The surface that the nanobody covered on its target, a DUF3168 domain-containing protein from Shouchella, was formed by two helical stretches and their neighbouring loops. It offered nonpolar side chains to pack against, exposed backbone for hydrogen bonds, and a few charged groups. Every structure and binding effect described here was predicted by computation, not measured.

Target sequence: MEHIDIINAIIKLIYKRTGLFVVPSGTVGDKPDYPYVSYTITSPYLAVHRGVEHEGMFSEQWECVVSLLFHVKNDALEAMGLSKAIAQYFKTQPAQQFLREHGIVWVSNDGFGNRDTFLTVSMERRHGFDVKLRTYETIQHTTASDFETIENIET

Starting nanobody sequence: EVQLQASGGGLVQAGGSLRLSCAASGRTFRLFNDAWFRQAPGKEREFVTAILYGGGVTSYTDSVKGRFTISRDNAKNTVYLEMNSLKPEDTAVYYCATKFIGDSDDPSDPSEMDYWGQGTQVTVSS

Predicted complex (target, then binder):
């Protein structure tokens, strides 16, 4: 599971529910018109357990945290309501079913709050939360290939 | 309380055009997906199209695709349906409906709508 696959699943959920575009945080130039969503991966890799080694494969569950920021024009209560609505949506059975079909488990939503800044756009209102998602990864390794390189030198 | 006022219907000859309007009031936060449905005499209410909170448009029902266009003016809190190349089978009462974005359900299901307008009659003569 690549991080882009996780982000694409979140983008699809948000767009299907609201029609909002989702862009990377810090996008300059061609950002969408208000309202829109931005994302940042704030914790890209959180190991849940040490993982499992089996027949040349390493398997583990890992988590990432995606910070979502909801940008609206002039209305702080709209920004707050939008953030809450999407956070609640991620908890619903249909949204979790969609995520599971893409190999993703919703874990929690945290860090709800106003994210306004007076240093950028005075009409912009921001609210957001962090979503923690869990996935499963299997890494095939070829330790035998490394040892074969040594053997090839001898033979 | 959210209230929807649909207008702009009337009698038009086949091949003609109409523009329907749905003015909304009582929406404290613009957190709604908006839809058009229609009901012909003796038939069940059917989905026409929807426009999402963020401005994205869902699919049009096949019979109107390429002829109808949904749009919204957020400043006026009004949803529009531009109907071109009208056919006698487009004759129906047209209803606007709205739904809070907090739901994952398909906007094409009339039982899932939170609020309905009273409708406006469209009659297309041959």
């Amino acid at each position: 599971m690549e991080h882009i696959d996780i982000i694409n699943a979140i983008i699809k959920l948000i767009y299907k529910r609201t029609g909002l575009f989702v862009v990377p945080s810090g996008t300059v130039g061609d950002k969408p018109d208000y309202p829109y969503v931005s994302y940042t991966i704030t914790s890209p890799y959180l190991a849940v357990h040490r993982g499992v080694e089996h027949e040349g494969m390493f398997s583990e569950q890992w988590e990432c945290v995606v910070s979502l920021l909801f940008h609206v024009k002039n209305d702080a209560l709209e920004a707050m309501g939008l953030s809450k609505a999407i956070a609640q949506y991620f908890k619903t059975q249909p949204a979790q079913q969609f995520l599971r079909e893409h190999g993703i488990v919703w874990v929690s939503n945290d860090g709800f709050g106003n994210r306004d800044t007076f240093l950028t756009v005075s009409m912009e209102r921001r609210h957001g939360f962090d979503v923690k998602l869990r996935t499963y990864e299997t890494i095939q390794h070829t330790t035998a290939s490394d040892f074969e390189t040594i053997e090839n030198i001898e033979t | 309380e959210v209230q929807l006022q649909a207008s702009g219907g009337g009698l038009v000859q086949a091949g003609g055009s109409l523009r329907l309007s749905c003015a909304a009031s009582g929406r404290t936060f613009r957190l709604f997906n908006d839809a058009w449905f229609r009901q012909a005499p003796g038939k069940e209410r059917e989905f026409v199209t929807a426009i999402l909170y963020g401005g994205g448009v869902t699919s049009y029902t096949d019979s109107v695709k390429g002829r109808f266009t949904i749009s919204r003016d957020n400043a006026k809190n009004t949803v529009y349906l531009e109907m071109n190349s009208l056919k006698p089978e487009d004759t129906a009462v047209y209803y606007c409906a709205t739904k809070f974005i907090g739901d994952s359900d398909d906007p094409s299901d009339p039982s899932e709508m939170d609020y309905w307008g009273q409708g406006t009659q469209v009659t297309v003569s041959s």

Residues are numbered sequentially along each chain, not by an antibody scheme. In the binder's first recognition loop, CDR1, Phe29 rested on target Leu77, Leu31 lay against target Gly81 and Leu82, and Asn33 hydrogen-bonded to the backbone of target Arg17. In CDR2, Leu52 covered target Thr18 and Gly19, while Tyr53 and Gly54 bonded backbone to backbone with Thr18. The Tyr53 side chain sat among target Leu20, Pro35, Glu78 and Leu82, hydrogen-bonding to Glu78. In CDR3, the backbones of Ile101 and Gly102 bonded to target Arg17, and Ile101 also touched target Thr18 and Ala85.

This nanobody was the first reference. Each design was built on the reference of the moment, and its swaps were kept only if it became the new one.

## Design 1: G56N and K99V

The swaps G56N and K99V gave a better predicted binder, which became the reference. Binder Gly56 had only grazed target Tyr15 and Gly19, whereas asparagine packed against both and hydrogen-bonded to Tyr15 and the Gly19 backbone. Position 99 in CDR3 made no lasting contact before or after, though binder Asp105 gained a hydrogen bond to target Tyr89. The new amide offered a plausible explanation, but neither swap was tested alone.

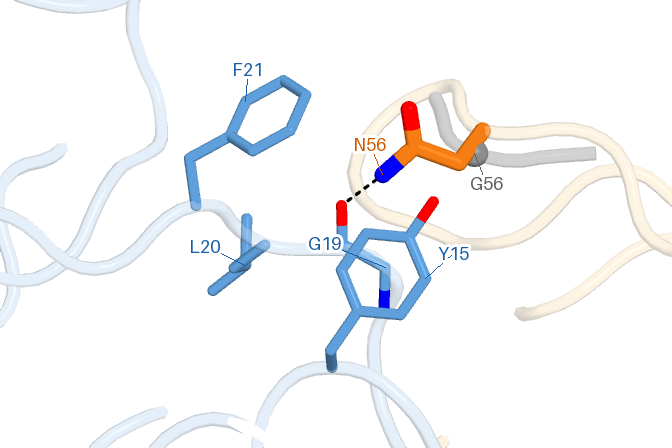
G56N beside target Tyr15, Gly19 and Phe21, with the old side chain gray, the new one orange and target residues blue. Here and below, any dashes link polar atoms that lie close in one sampled model; only those that persist from model to model count as bonds in the text.

## Design 2: G54L and N56S

With G54L and N56S, the design was far inferior by the score. No reliable complex emerged, so new contacts could not be read. Leucine added bulk where binder Gly54 had met the backbone of target Thr18, and serine may have been too short to keep the bonds of binder Asn56.

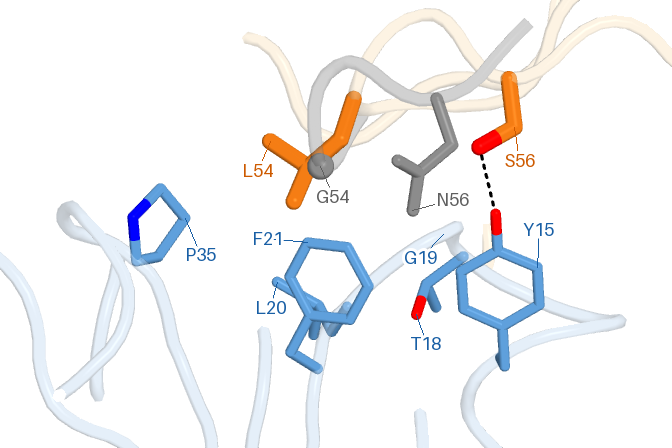
G54L and N56S with target Tyr15, Thr18, Gly19 and Pro35.

## Design 3: L31Y and Y53F

Combining L31Y with Y53F produced a much poorer predicted binder. Its position on the target was uncertain. A large ring replaced the leucine that had fitted against target Glu78, Gly81 and Leu82, while binder residue 53 lost the hydroxyl suited to bonding with Glu78. Either could have contributed.

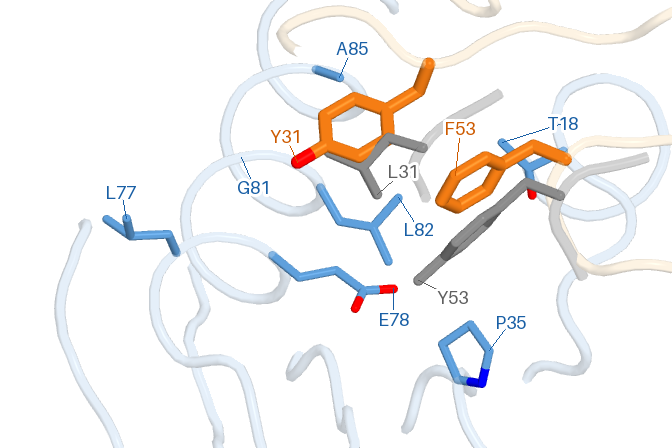
L31Y and Y53F with target Glu78, Gly81 and Leu82.

## Design 4: Y53N and D105N

The score placed Y53N with D105N as far inferior to the reference. Again there was no trustworthy pose. Asparagine probably could not fill the space of binder Tyr53, and neutralizing binder Asp105 removed the charge behind its salt bridge with target Arg17.

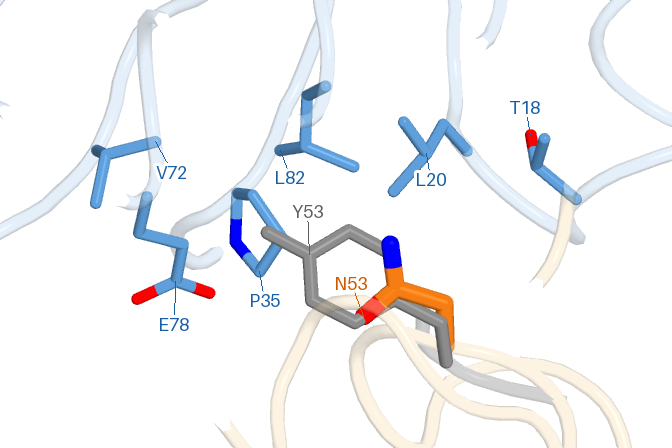
Y53N with target Leu20, Pro35, Glu78 and Leu82.

## Design 5: F29L and Y53L

F29L and Y53L made a poorer predicted binder. Binder Leu29 still reached target Leu77, but not Glu78. Binder Leu53 kept the backbone bond to target Thr18 and the contact with Leu20, yet gave up Pro35, Glu78 and Leu82. A nonpolar side chain apparently did not suffice without the reach of a ring.

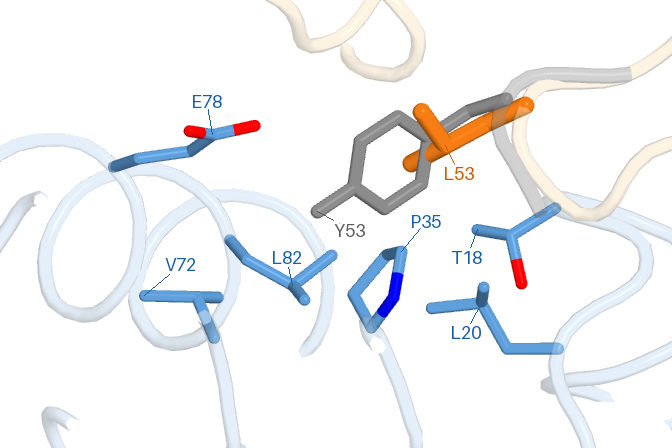
Y53L with target Thr18, Leu20, Pro35 and Glu78.

## Design 6: L52V and G54L

The pair L52V and G54L was inferior by the score. The shorter binder Val52 held target Thr18 but lost Gly19, while binder Leu54 kept its backbone bond and spread over target Gly19, Leu20 and Pro35. Binder Tyr53 now packed against target Thr18, but lost its backbone bond there and its contact with Pro35. New packing seemed to have come at a neighbour's expense.

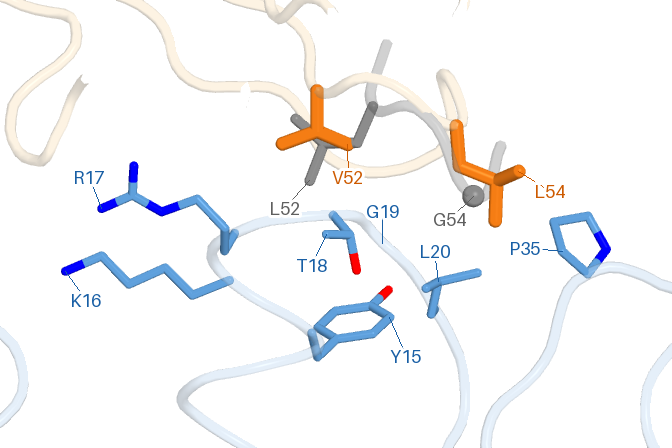
L52V and G54L with target Thr18, Gly19, Leu20 and Pro35.

## Design 7: V57R and F100Y

The design carrying V57R and F100Y was superior by the score and became the reference. Binder Val57 had made no lasting contact, but the long arginine lay along target Tyr15 and Lys16 and hydrogen-bonded to the Lys16 backbone. Binder Asn56 traded its packing on target Tyr15 and Gly19 for a backbone bond to Tyr15. Binder Tyr100 only brushed target Gly81 and Ala85, so the contacts pointed toward the arginine without isolating its effect.

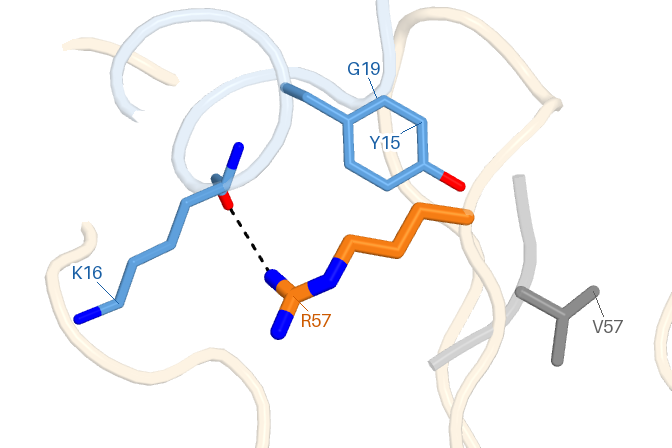
V57R with target Tyr15, Lys16 and Gly19.

## Design 8: L52Y and Y53F

A poorer predicted binder resulted from L52Y and Y53F. Despite its size, binder Tyr52 touched only target Thr18, losing Gly19 as valine had. Binder Phe53 preserved the ring's packing and the backbone bond, but could not hydrogen-bond to target Glu78. Either small loss might have accounted for the decline.

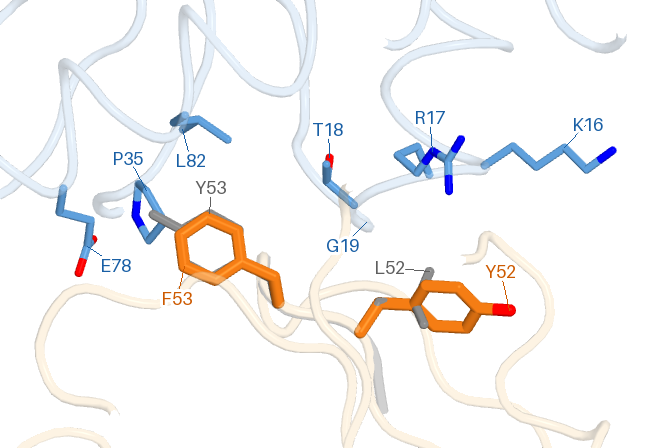
L52Y and Y53F with target Thr18, Gly19 and Glu78.

## Design 9: L31D and D103E

L31D with D103E proved far inferior by the score. The nanobody adopted another pose, with its Asp31 against target Val23 and its Glu103 against target Tyr15. A carboxylate was probably ill suited to the leucine's old place, beside the target's nonpolar Leu82 and acidic Glu78, although D103E may have shared the responsibility.

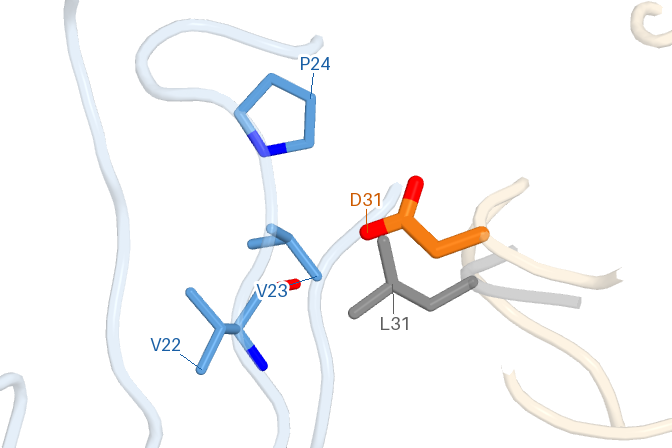
L31D with target Val22, Val23 and Pro24, the old binder laid onto the new pose.

## Design 10: R30S and N56G

After R30S and N56G, the nanobody was a much poorer predicted binder. Its pose changed, the salt bridge from binder Arg30 to target Glu78 disappeared, and binder Gly56 kept none of the contacts with target Tyr15, Gly19 and Phe21. Glycine had been compatible with the starting pose, which suggested that losing the arginine mattered, alone or in combination.

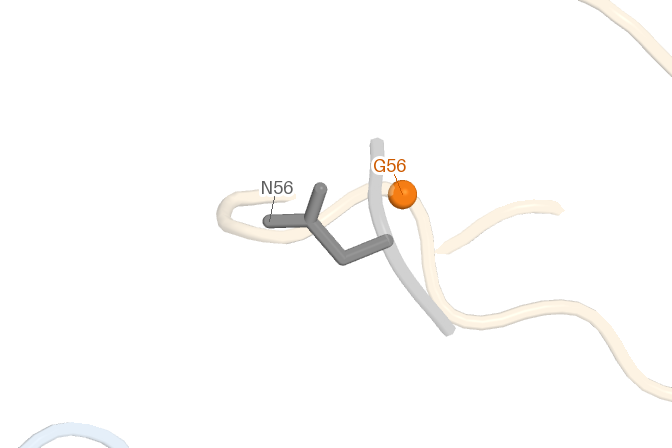
N56G, the old binder laid onto the new pose, with no target residue near enough to draw.

## Design 11: F29K and N56Y

By the score, F29K with N56Y was inferior. Binder Lys29 left target Leu77, a nonpolar partner better matched to phenylalanine. Binder Tyr56 kept contact with target Phe21 and bonded to the backbone of target Asp33, but lost the bonds to Tyr15 and Gly19. The new bond apparently did not repay these losses.

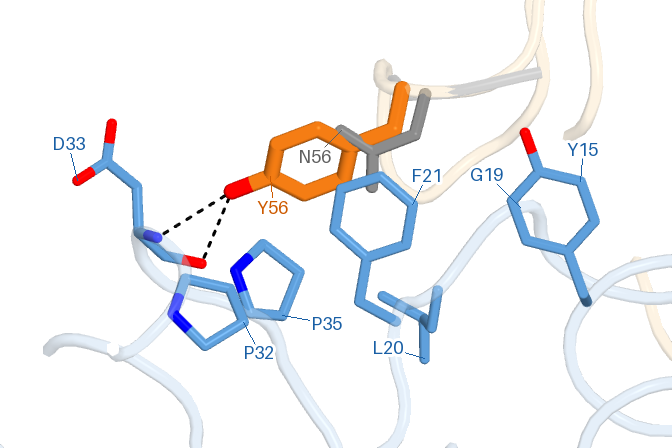
N56Y with target Tyr15, Gly19, Phe21 and Asp33.

## Design 12: G55Y and R57M

G55Y and R57M yielded a far poorer predicted binder. Binder Tyr55 added bulk but scarcely reached target Pro35. Binder Met57 lay on target Tyr15 and Gly19 without replacing arginine's bond to the Lys16 backbone, and binder Asn56 lost its bonds to Tyr15 and Gly19. This edge of the site seemed to favor hydrogen bonds over packing alone.

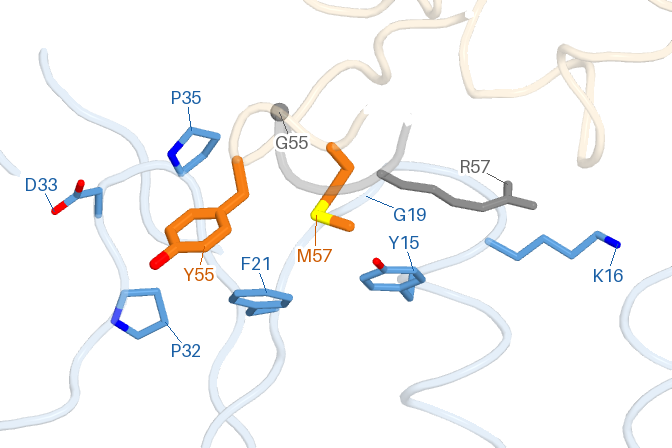
G55Y and R57M with target Tyr15, Lys16, Gly19 and Pro35.

## Design 13: I101E and G102D

The CDR3 swaps I101E and G102D left the design far inferior by the score. It could not be placed with confidence. Acids might seem natural partners for target Arg17, but both original residues had bonded to it through their backbones. The swaps probably put charge where isoleucine had covered target Ala85, and may have restricted the loop by removing a glycine.

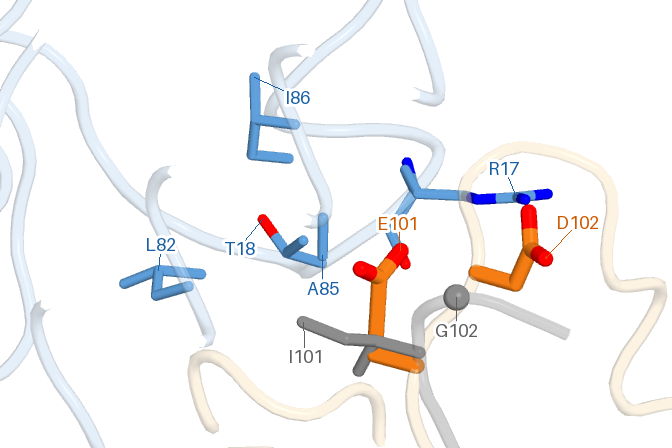
I101E and G102D laid onto the earlier pose, with target Arg17, Thr18 and Ala85.

## Design 14: F29N and G54F

The nanobody bearing F29N and G54F was a much poorer predicted binder. No dependable pose was available to explain why. Asparagine was a doubtful match for target Leu77, and phenylalanine may have crowded the close backbone approach to target Thr18, consistent with both designs containing G54L.

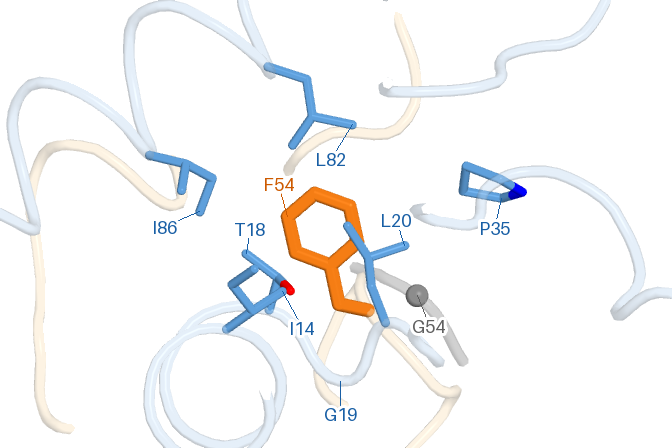
G54F laid onto the earlier pose, with target Thr18, Leu20 and Pro35.

## Design 15: S104G and M113I

S104G and M113I gave a better predicted binder, and both swaps passed into the reference. Binder Gly104 lost serine's backbone bond to target Arg17, and position 113 made no lasting contact either way. The gains lay elsewhere in CDR3, where Tyr100 bonded through its backbone to target Arg17, settled on Ala85 and hydrogen-bonded to Gln88. Meanwhile binder Asp105 lost its salt bridge to Arg17, and binder Leu31 its contact with target Glu78. Glycine's flexibility may have let the loop resettle, though the swaps were not separated.

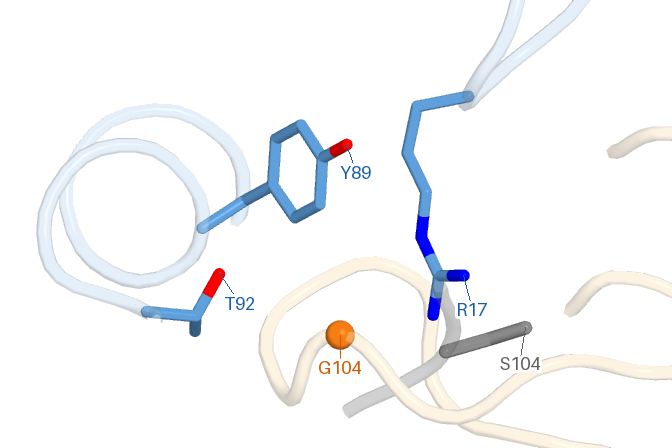
S104G with target Arg17, Tyr89 and Thr92, the old binder laid onto the new pose.

## Design 16: Y100I and D103E

Together, Y100I and D103E were far inferior by the score. Binder Ile100 retained none of tyrosine's contacts with target Arg17, Ala85 and Gln88. Binder Glu103 lost aspartate's salt bridge to Arg17 despite having the same charge, and binder Ile101 let go of Arg17 and Ala85. Although binder Asp105 regained its salt bridge, the loop's fit appeared to depend on side-chain shape and length.

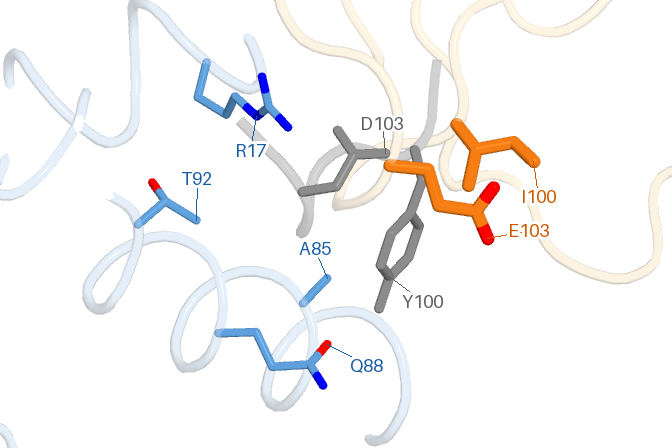
Y100I and D103E with target Arg17, Ala85 and Gln88.

## Design 17: Y53F and D106E

A much poorer predicted binder came from Y53F and D106E. Binder Phe53 stayed against target Leu20, Pro35 and Leu82 but lost both packing and hydrogen bonding with Glu78. Position 106 in CDR3 merely skimmed target Arg17 before and after. This again suggested a role for the tyrosine hydroxyl, though the contacts did not fully explain so large a drop.

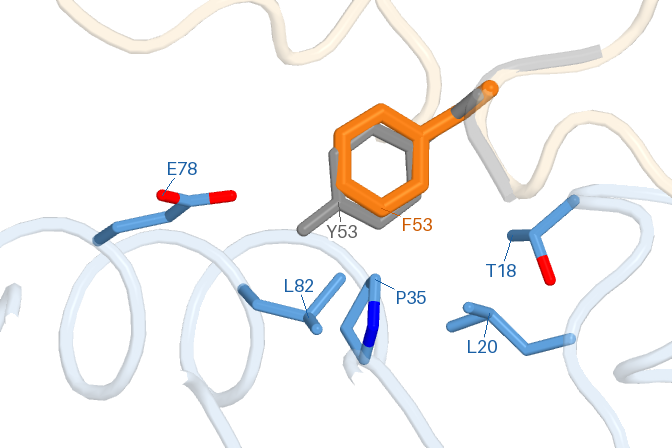
Y53F with target Leu20, Pro35, Glu78 and Leu82.

## Design 18: L31N and G55R

With L31N and G55R, the result was far inferior by the score. In an altered pose, binder Asn31 bonded to the backbone of target Val22, and binder Arg55 found no stable partner. As with L31D, a polar residue may have been unable to replace leucine against target Gly81 and Leu82, though the added bulk at binder position 55 could also have mattered.

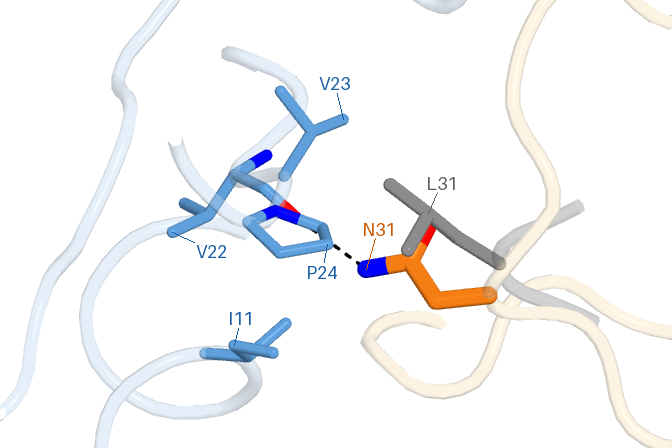
L31N with target Val22, Val23 and Pro24, the old binder laid onto the new pose.

## The final nanobody and its site

Design 15 was the best overall and a far better predicted binder than the start, with a confidently modelled interface. It carried G56N, V57R, K99V, F100Y, S104G and M113I.

Final sequence: EVQLQASGGGLVQAGGSLRLSCAASGRTFRLFNDAWFRQAPGKEREFVTAILYGGNRTSYTDSVKGRFTISRDNAKNTVYLEMNSLKPEDTAVYYCATVYIGDGDDPSDPSEIDYWGQGTQVTVSS

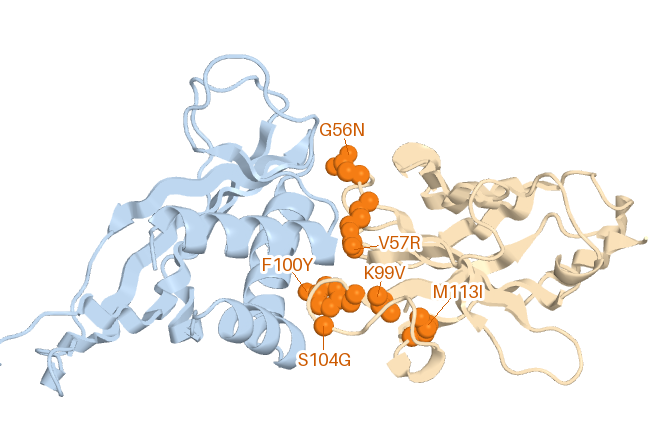
The whole final complex, target pale blue and binder pale orange, with side chains that differ from the start as orange spheres.

Because the swaps came in pairs, preferences at single positions remained inferences. At the centre, the predictions favored tyrosine at binder position 53, with a ring for target Leu20, Pro35 and Leu82 and a hydroxyl for Glu78. Around it they favored the binder's nonpolar Phe29, Leu31 and Leu52, with Arg30 to pair with target Glu78. Along the target stretch from Tyr15 to Gly19, they preferred hydrogen-bonding residues, binder Asn56 and Arg57. In CDR3, they favored Tyr100 and nonpolar Ile101 over target Ala85, the short acid Asp103 beside target Arg17, and glycines at binder positions 102 and 104.

The predictions argued against bulk at binder Gly54 and Gly55, polar or charged replacements at 29, 31 and 101, and removal of either the ring or the hydroxyl of Tyr53.